The target is a recombinase family protein from Enterococcus, possibly just one domain of it.

Target sequence: MKYGYVRVSTRSQFEKETYLKQIEILKAEGVLEDNIFIENVSGKNTKDRPVFNNLIEILKENDTLIVTKLDRLARNTADALKIAELLTSKNITLNILNMGILDNKPSGKLMFTMFSAFAEFERNLIAERMLEGREYKRQNDLD

Starting nanobody, numbered sequentially rather than by an antibody scheme: QVQLQESGGGLVQPGGSLRLSCAASGTFHDFHNAGWYRQAPGKERELVASIMLYDKVKYAESVEGRFTISRDNVKNTLYLQMNSLKPEDTAMYYCRDKNRGSWGQGTQVTVSS

This is the structural model for those sequences.
């Protein structure tokens, strides 16, 4: 069964057009309207993503979860990787339309390798900036 | 937990009107992916009307032009206005929050002469 996940803010006309485009794209990929799950992040207490968490509980082996872009699924590559690993462990396919399919096939494992490298790069960039900040402050404090 | 409670059903003559309400309680946000369903005796539950973000609505062909779905997010209530009721509209009517898969207990609508 194909399922879609849409994340949207209702704060602007631009967000309305983005929401409508996500719905059209998901339907073109074969997702039935009753299988489209919609997270509206304009409200309070949406950090826990209750709609997404419920969708994860509904998904079964051989289902496919479709999102239009990575940033609709997760805030960074490491979080996307965790979600993809969880879904793959249940034999659920993750299709991120602007990036590719994460599953247990060779092409999906390539996507996992690329995501892991990207996540490591992001961590190393943050660590370098923290070390540079500490070194600069330490030099200035020794005077 | 979200709990849904339908009300407004009853017995009505053909051509009459009813307004169904679905009140949400618990840690509820709003009705932005929701619908009304009905189940007649001996039949499967069917979609009657649905509403999504930006008031995108959809109706079953059998009720289009007669029924109107709406919501009041201040009161956390979903509505179904049913006009020009026919005997074939007789069913148990259920409210659903599609994002949570939640169903109400149902409210009976009976259209009889």
């Amino acid at each position: 069964m194909k399922y879609g996940y849409v994340r949207v803010s209702t704060r602007s006309q631009f967000e309305k057009e983005t929401y409508l485009k996500q719905i059209e794209i998901l339907k073109a990929e074969g997702v039935l309207e009753d299988n489209i799950f919609i997270e509206n992040v304009s409200g309070k207490n949406t950090k826990d993503r209750p709609v997404f968490n419920n969708l994860i509980e509904i998904l079964k082996e051989n289902d496919t979860l479709i999102v239009t872009k990575l940033d609709r699924l997760a805030r960074n590559t490491a979080d996307a990787l965790k979600i993809a690993e969880l879904l793959t462990s249940k034999n659920i396919t993750l299709n991120i339309l602007n990036m590719g399919i994460l599953d247990n096939k060779p092409s999906g494992k390539l996507m996992f390798t690329m995501f892991s490298a990207f996540a490591e790069f992001e961590r190393n960039l943050i660590a370098e900036r923290m070390l540079e900040g500490r070194e600069y402050k330490r030099q200035n404090d020794l005077d | 937990q979200v709990q849904l409670q339908e009300s407004g059903g009853g017995l009505v003559q053909p051509g009459g009107s009813l307004r169904l309400s679905c009140a949400a309680s618990g840690t509820f946000h709003d009705f932005h992916n929701a619908g009304w369903y009905r189940q007649a005796p001996g039949k499967e539950r069917e979609l009657v009307a649905s509403i999504m973000l930006y008031d995108k609505v959809k109706y079953a062909e059998s009720v289009e032009g007669r029924f109107t779905i709406s919501r009041d997010n201040v009161k956390n209530t979903l509505y179904l206005q049913m006009n020009s009721l026919k005997p074939e509209d007789t069913a148990m009517y259920y409210c659903r929050d599609k994002n949570r898969g939640s169903w109400g207990q149902g409210t009976q609508v009976t259209v009889s002469s």

All structures and binding outcomes here are computed predictions, with no affinity measurements behind them.

## Variant 1

With Y to F at position 54 and N to R at position 99, predicted affinity declined steeply. In CDR2, Y54 had rested against target T10, K16 and Y19 and hydrogen-bonded to the K16 backbone. In CDR3, N99 had bonded to the target's I38 backbone and N54, and touched its V51. The variant had no reliable docked position. Either the missing hydroxyl or the long, charged arginine could have been responsible.

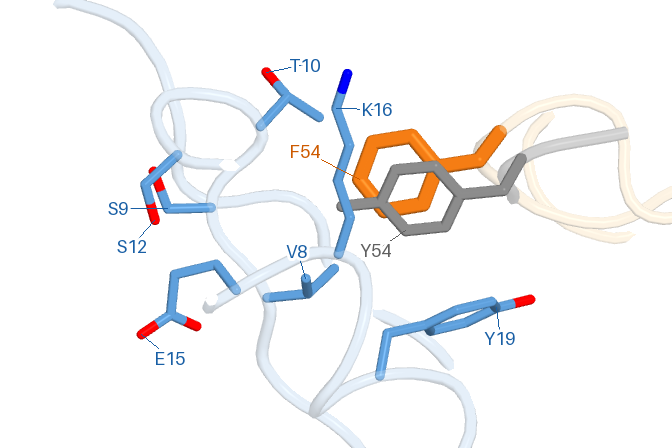
Y to F at position 54 near target T10, K16 and Y19, with the old side chain gray, the new one orange and target residues blue. Each close-up shows one of several predicted models, with close polar atoms joined by dashes; the text follows the consensus of the predictions, so the two can differ.

## Variant 2

Changing H to F at position 32 and N to Y at position 33 came out far behind the running best in predicted affinity. These CDR1 residues had hydrogen-bonded to a target strand, H32 to the backbone of I38 and N33 to that of I36. No convincing complex formed. Large aromatics probably suited this backbone bonding poorly, though their effects could not be separated.

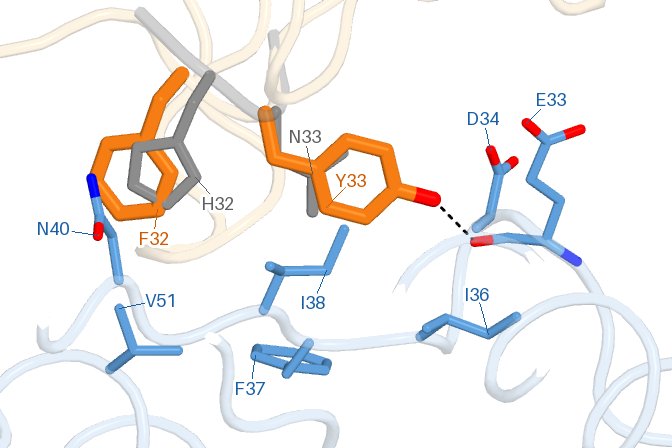
H to F at position 32 and N to Y at position 33, with target I36, I38 and N40.

## Variant 3

For F to Y at position 28, the computed verdict was a loss. This CDR1 phenylalanine had made no consistent contact with the target, yet adding a hydroxyl left the binding mode uncertain. The contacts did not explain why.

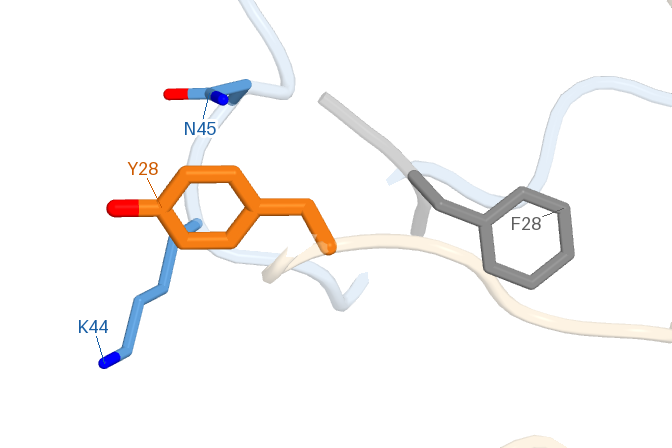
F to Y at position 28, with target K44 and N45.

## Variant 4

Changing K to R at position 98 was predicted to benefit binding. The CDR3 lysine had formed one salt bridge, to target D34, whereas arginine lay against both E33 and D34 and paired with each. Its broad guanidinium group seemed well suited to two neighboring carboxylates.

Elsewhere in the binder, framework Y37 settled against target D34, S50 bonded to E33, and the L53 backbone bonded to Y19, while K58 gave up its salt bridge to E33. This variant became the running best.

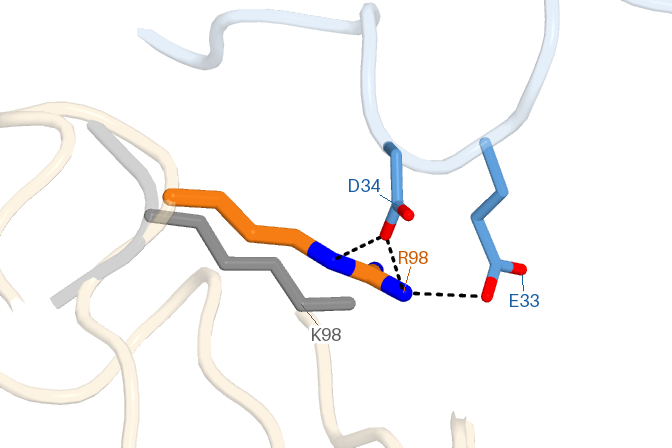
K to R at position 98, with target E33 and D34.

## Variant 5

After K to R at position 58 and R to Y at position 98, predicted affinity was far lower. Binder K58, in CDR2, had sat near the like-charged target K27, and arginine kept that positive charge. Tyrosine at 98 removed the charge that paired with target E33 and D34. The complex could not be modelled with confidence, and the lost salt bridges were the likelier cause.

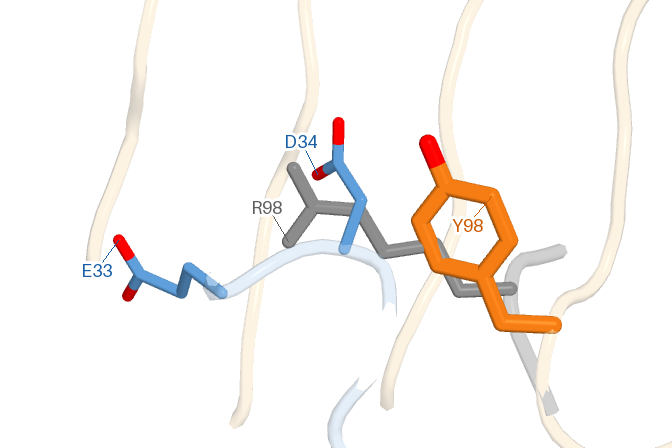
R to Y at position 98, with target E33 and D34.

## Variant 6

The form carrying only R to Y at position 98 was predicted to grip the target far less tightly. Again, no dependable pose emerged. This mutation was thus enough to account for the previous result, presumably because a neutral ring could not replace arginine's salt bridges to the acidic target loop.

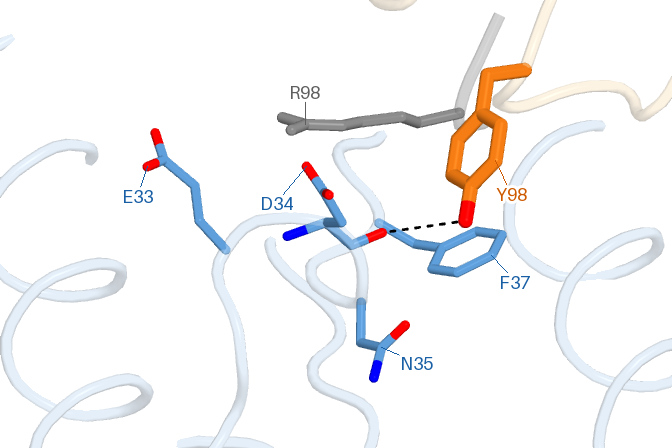
R to Y at position 98, with target E33, D34 and F37.

## Variant 7

With R to P at position 98 and N to I at position 99, computed affinity fell sharply, and the binder found no well-defined placement. Proline removed the charge facing target E33 and D34 and would have constrained CDR3. Isoleucine might have suited target V51, but its side chain could not reproduce the hydrogen bond from N99 to the target's I38 backbone. Both mutations plausibly contributed.

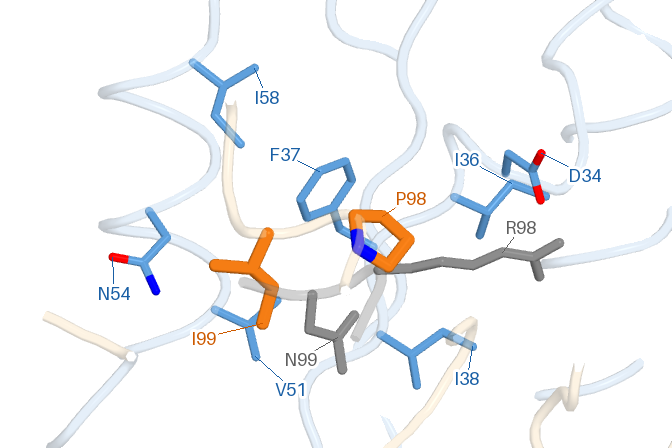
R to P at position 98 and N to I at position 99, with target D34, I38 and V51.

## Variant 8

Set against the running best, Y to I at position 54 with R to P at position 96 trailed badly in the prediction. The Y54 ring had covered target T10, K16 and Y19, while R96 in CDR3 had only grazed D34. No trustworthy pose resulted. Isoleucine may have been a poor substitute for a flat ring, or proline may have distorted the base of CDR3.

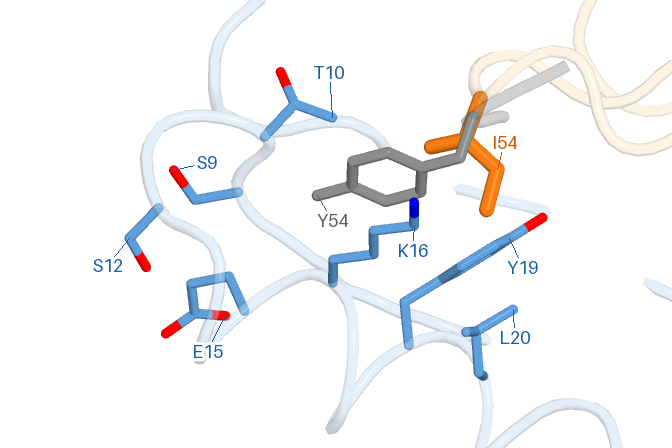
Y to I at position 54, laid onto the earlier design's pose, with target T10, K16 and Y19.

## Variant 9

The prediction for L to A at position 53 was a large loss. This CDR2 leucine had nestled among target T10, Y19, I38 and N40, with its backbone bonded to Y19. With alanine, the docking became uncertain. A methyl group was probably too small to fill the space between the target's helix and strand.

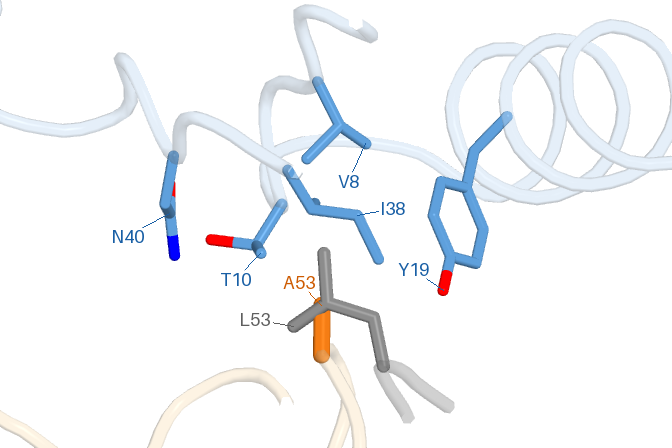
L to A at position 53, with target T10, Y19, I38 and N40.

## Variant 10

Together, K to V at position 56 and R to L at position 100 were predicted to help binding. In CDR2, K56 had brushed target L20, I23 and K27, and valine brushed only L20. In CDR3, position 100 only skimmed target N54, before and after.

Such light contacts did little to explain the gain. Removing a positive charge near the target's hydrophobic residues and K27 may have helped, but neither mutation was tested alone. Both were carried forward in the new running best.

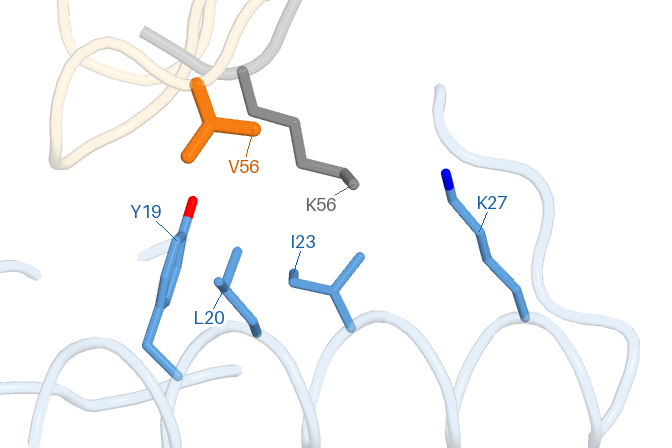
K to V at position 56, with target L20, I23 and K27.

## Variant 11

After Y to F at position 54 alone, expected affinity was about the same. In the running best, Y54 had hydrogen-bonded to the backbone of target S9. Phenylalanine lost that bond, kept the packing against T10, K16 and Y19, and added E15, while binder K58 regained its salt bridge to target E33.

The hydroxyl therefore looked dispensable, which cast suspicion on arginine at 99 in variant 1, although the background had since changed. The running best was unchanged.

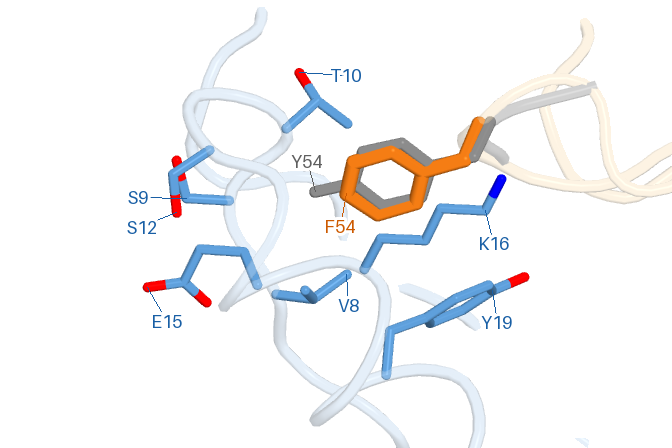
Y to F at position 54, with target S9, T10, E15, K16 and Y19.

## Variant 12

The form with H to A at position 29 and Y to F at position 54 was predicted to hold the target more tightly. F54 made the same contacts as in variant 11, so the difference pointed to position 29, at least alongside F54.

Neither histidine nor alanine there touched the target consistently, but the surrounding CDR1 contacts shifted. Binder F28 now lay against target P50, V51 and N54, while H32 let go of I38 and N40. The smaller residue may have let the loop bring its phenylalanine onto that largely hydrophobic patch. This became the running best, with both mutations kept.

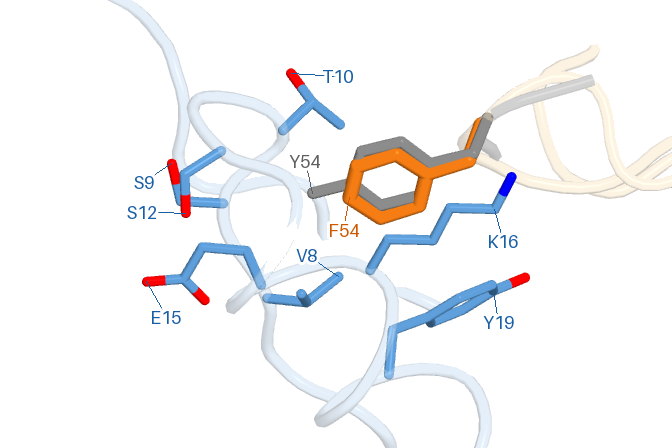
Y to F at position 54, with target T10, E15, K16 and Y19.

## Variant 13

With R to M at position 98 and L to F at position 100, modelled affinity dropped steeply. Methionine lost both salt bridges and barely reached target D34 and F37, and binder Y37 lost its packing against D34. Where the L100 backbone had bonded to target N54, F100 spread over P50, V51 and N54, and binder F28 lost the latter two contacts.

New packing by binder H32 on target N40 and M52 on I38 did not compensate. The missing charge fitted earlier results at 98, though the two phenylalanines may also have competed for one patch.

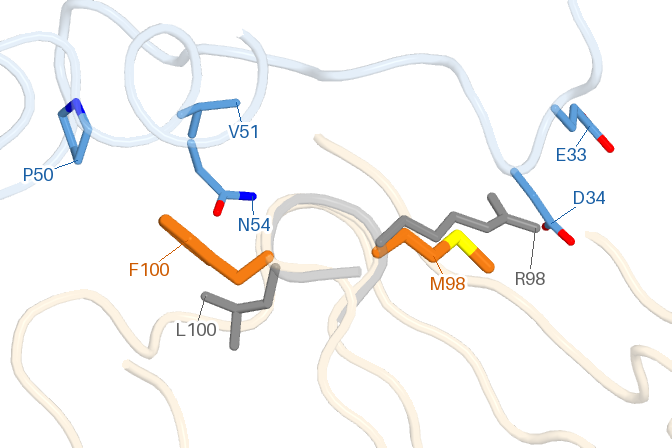
R to M at position 98 and L to F at position 100, with target E33, D34, P50, V51 and N54.

## Variant 14

Changing H to V at position 32 and L to V at position 53 finished far behind the running best in computed affinity. H32 had no stable contact by now, and valine only grazed target I38 and N40. V53 kept target T10, Y19 and I38 and added V8, but lost N40 and the backbone bond to Y19. Binder F54 also reached target V8, while M52 left I23.

As with alanine, a shorter side chain at 53 probably fitted less well, although V32 may have shared the blame.

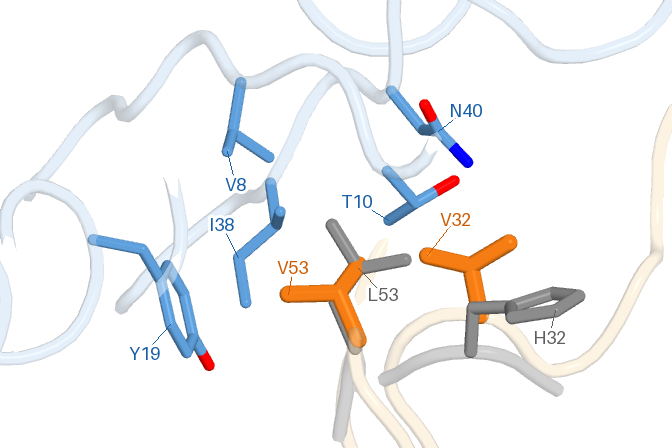
H to V at position 32 and L to V at position 53, with target V8, T10, Y19, I38 and N40.

## Variant 15

For F to Y at position 28 with H to V at position 32, the predicted verdict was a heavy loss. Y28 retained target P50 but lost V51 and N54, V32 made only glancing contact with I38, and binder M52 came away from target Y19 and I23.

Tyrosine had also hurt in variant 3, before F28 engaged this patch, so lost packing may be only part of the explanation. Valine at 32 was never tested alone.

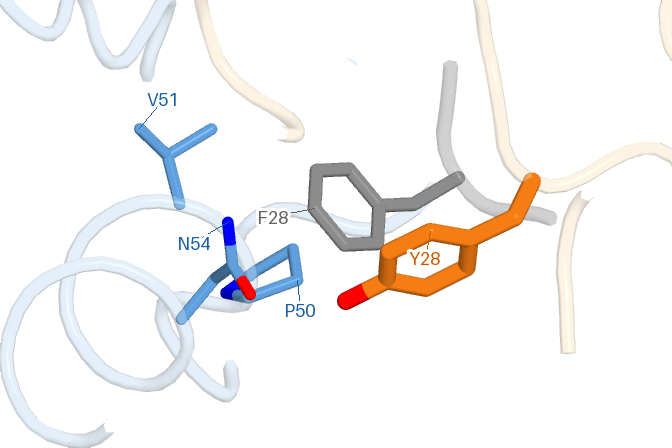
F to Y at position 28, with target P50, V51 and N54.

## What the target favors

The best design overall was variant 12, which carried A29, F54, V56, R98 and L100. It was predicted to bind far better than the starting nanobody, with moderate confidence in its interface.

Final sequence: QVQLQESGGGLVQPGGSLRLSCAASGTFADFHNAGWYRQAPGKERELVASIMLFDVVKYAESVEGRFTISRDNVKNTLYLQMNSLKPEDTAMYYCRDRNLGSWGQGTQVTVSS

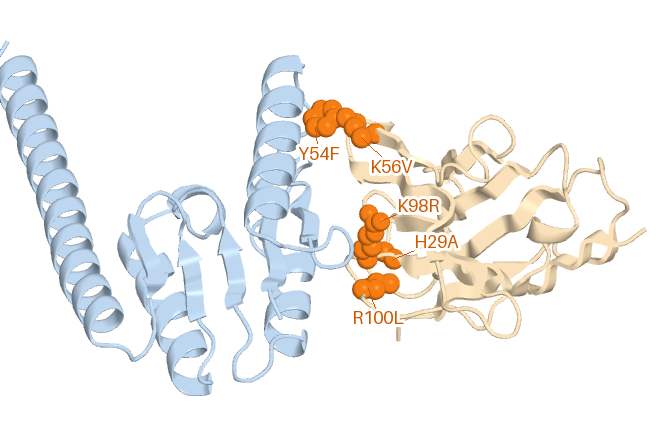
The final complex, with the target pale blue, the binder pale orange and side chains that differ from the start as orange spheres.

The predictions favor arginine at binder position 98, facing target E33 and D34, supported by R96, K58 and Y37. Around target Y19, they favor hydrophobic packing by M52, leucine at 53 and an aromatic ring at 54, with or without a hydroxyl.

They also favor phenylalanine at 28 against target P50 and V51, apparently helped by a small residue at 29. Asparagines at 33 and 99 supply hydrogen bonds to the backbone of the target's I36 and I38, and the uncharged pair V56 and L100 is preferred at the margins.

The clearest things to avoid are a neutral residue at 98, a smaller side chain at 53 and tyrosine at 28. Replacing H32, N33 or N99, or putting proline in CDR3, also fared badly in the predictions, though only ever in combination with another mutation.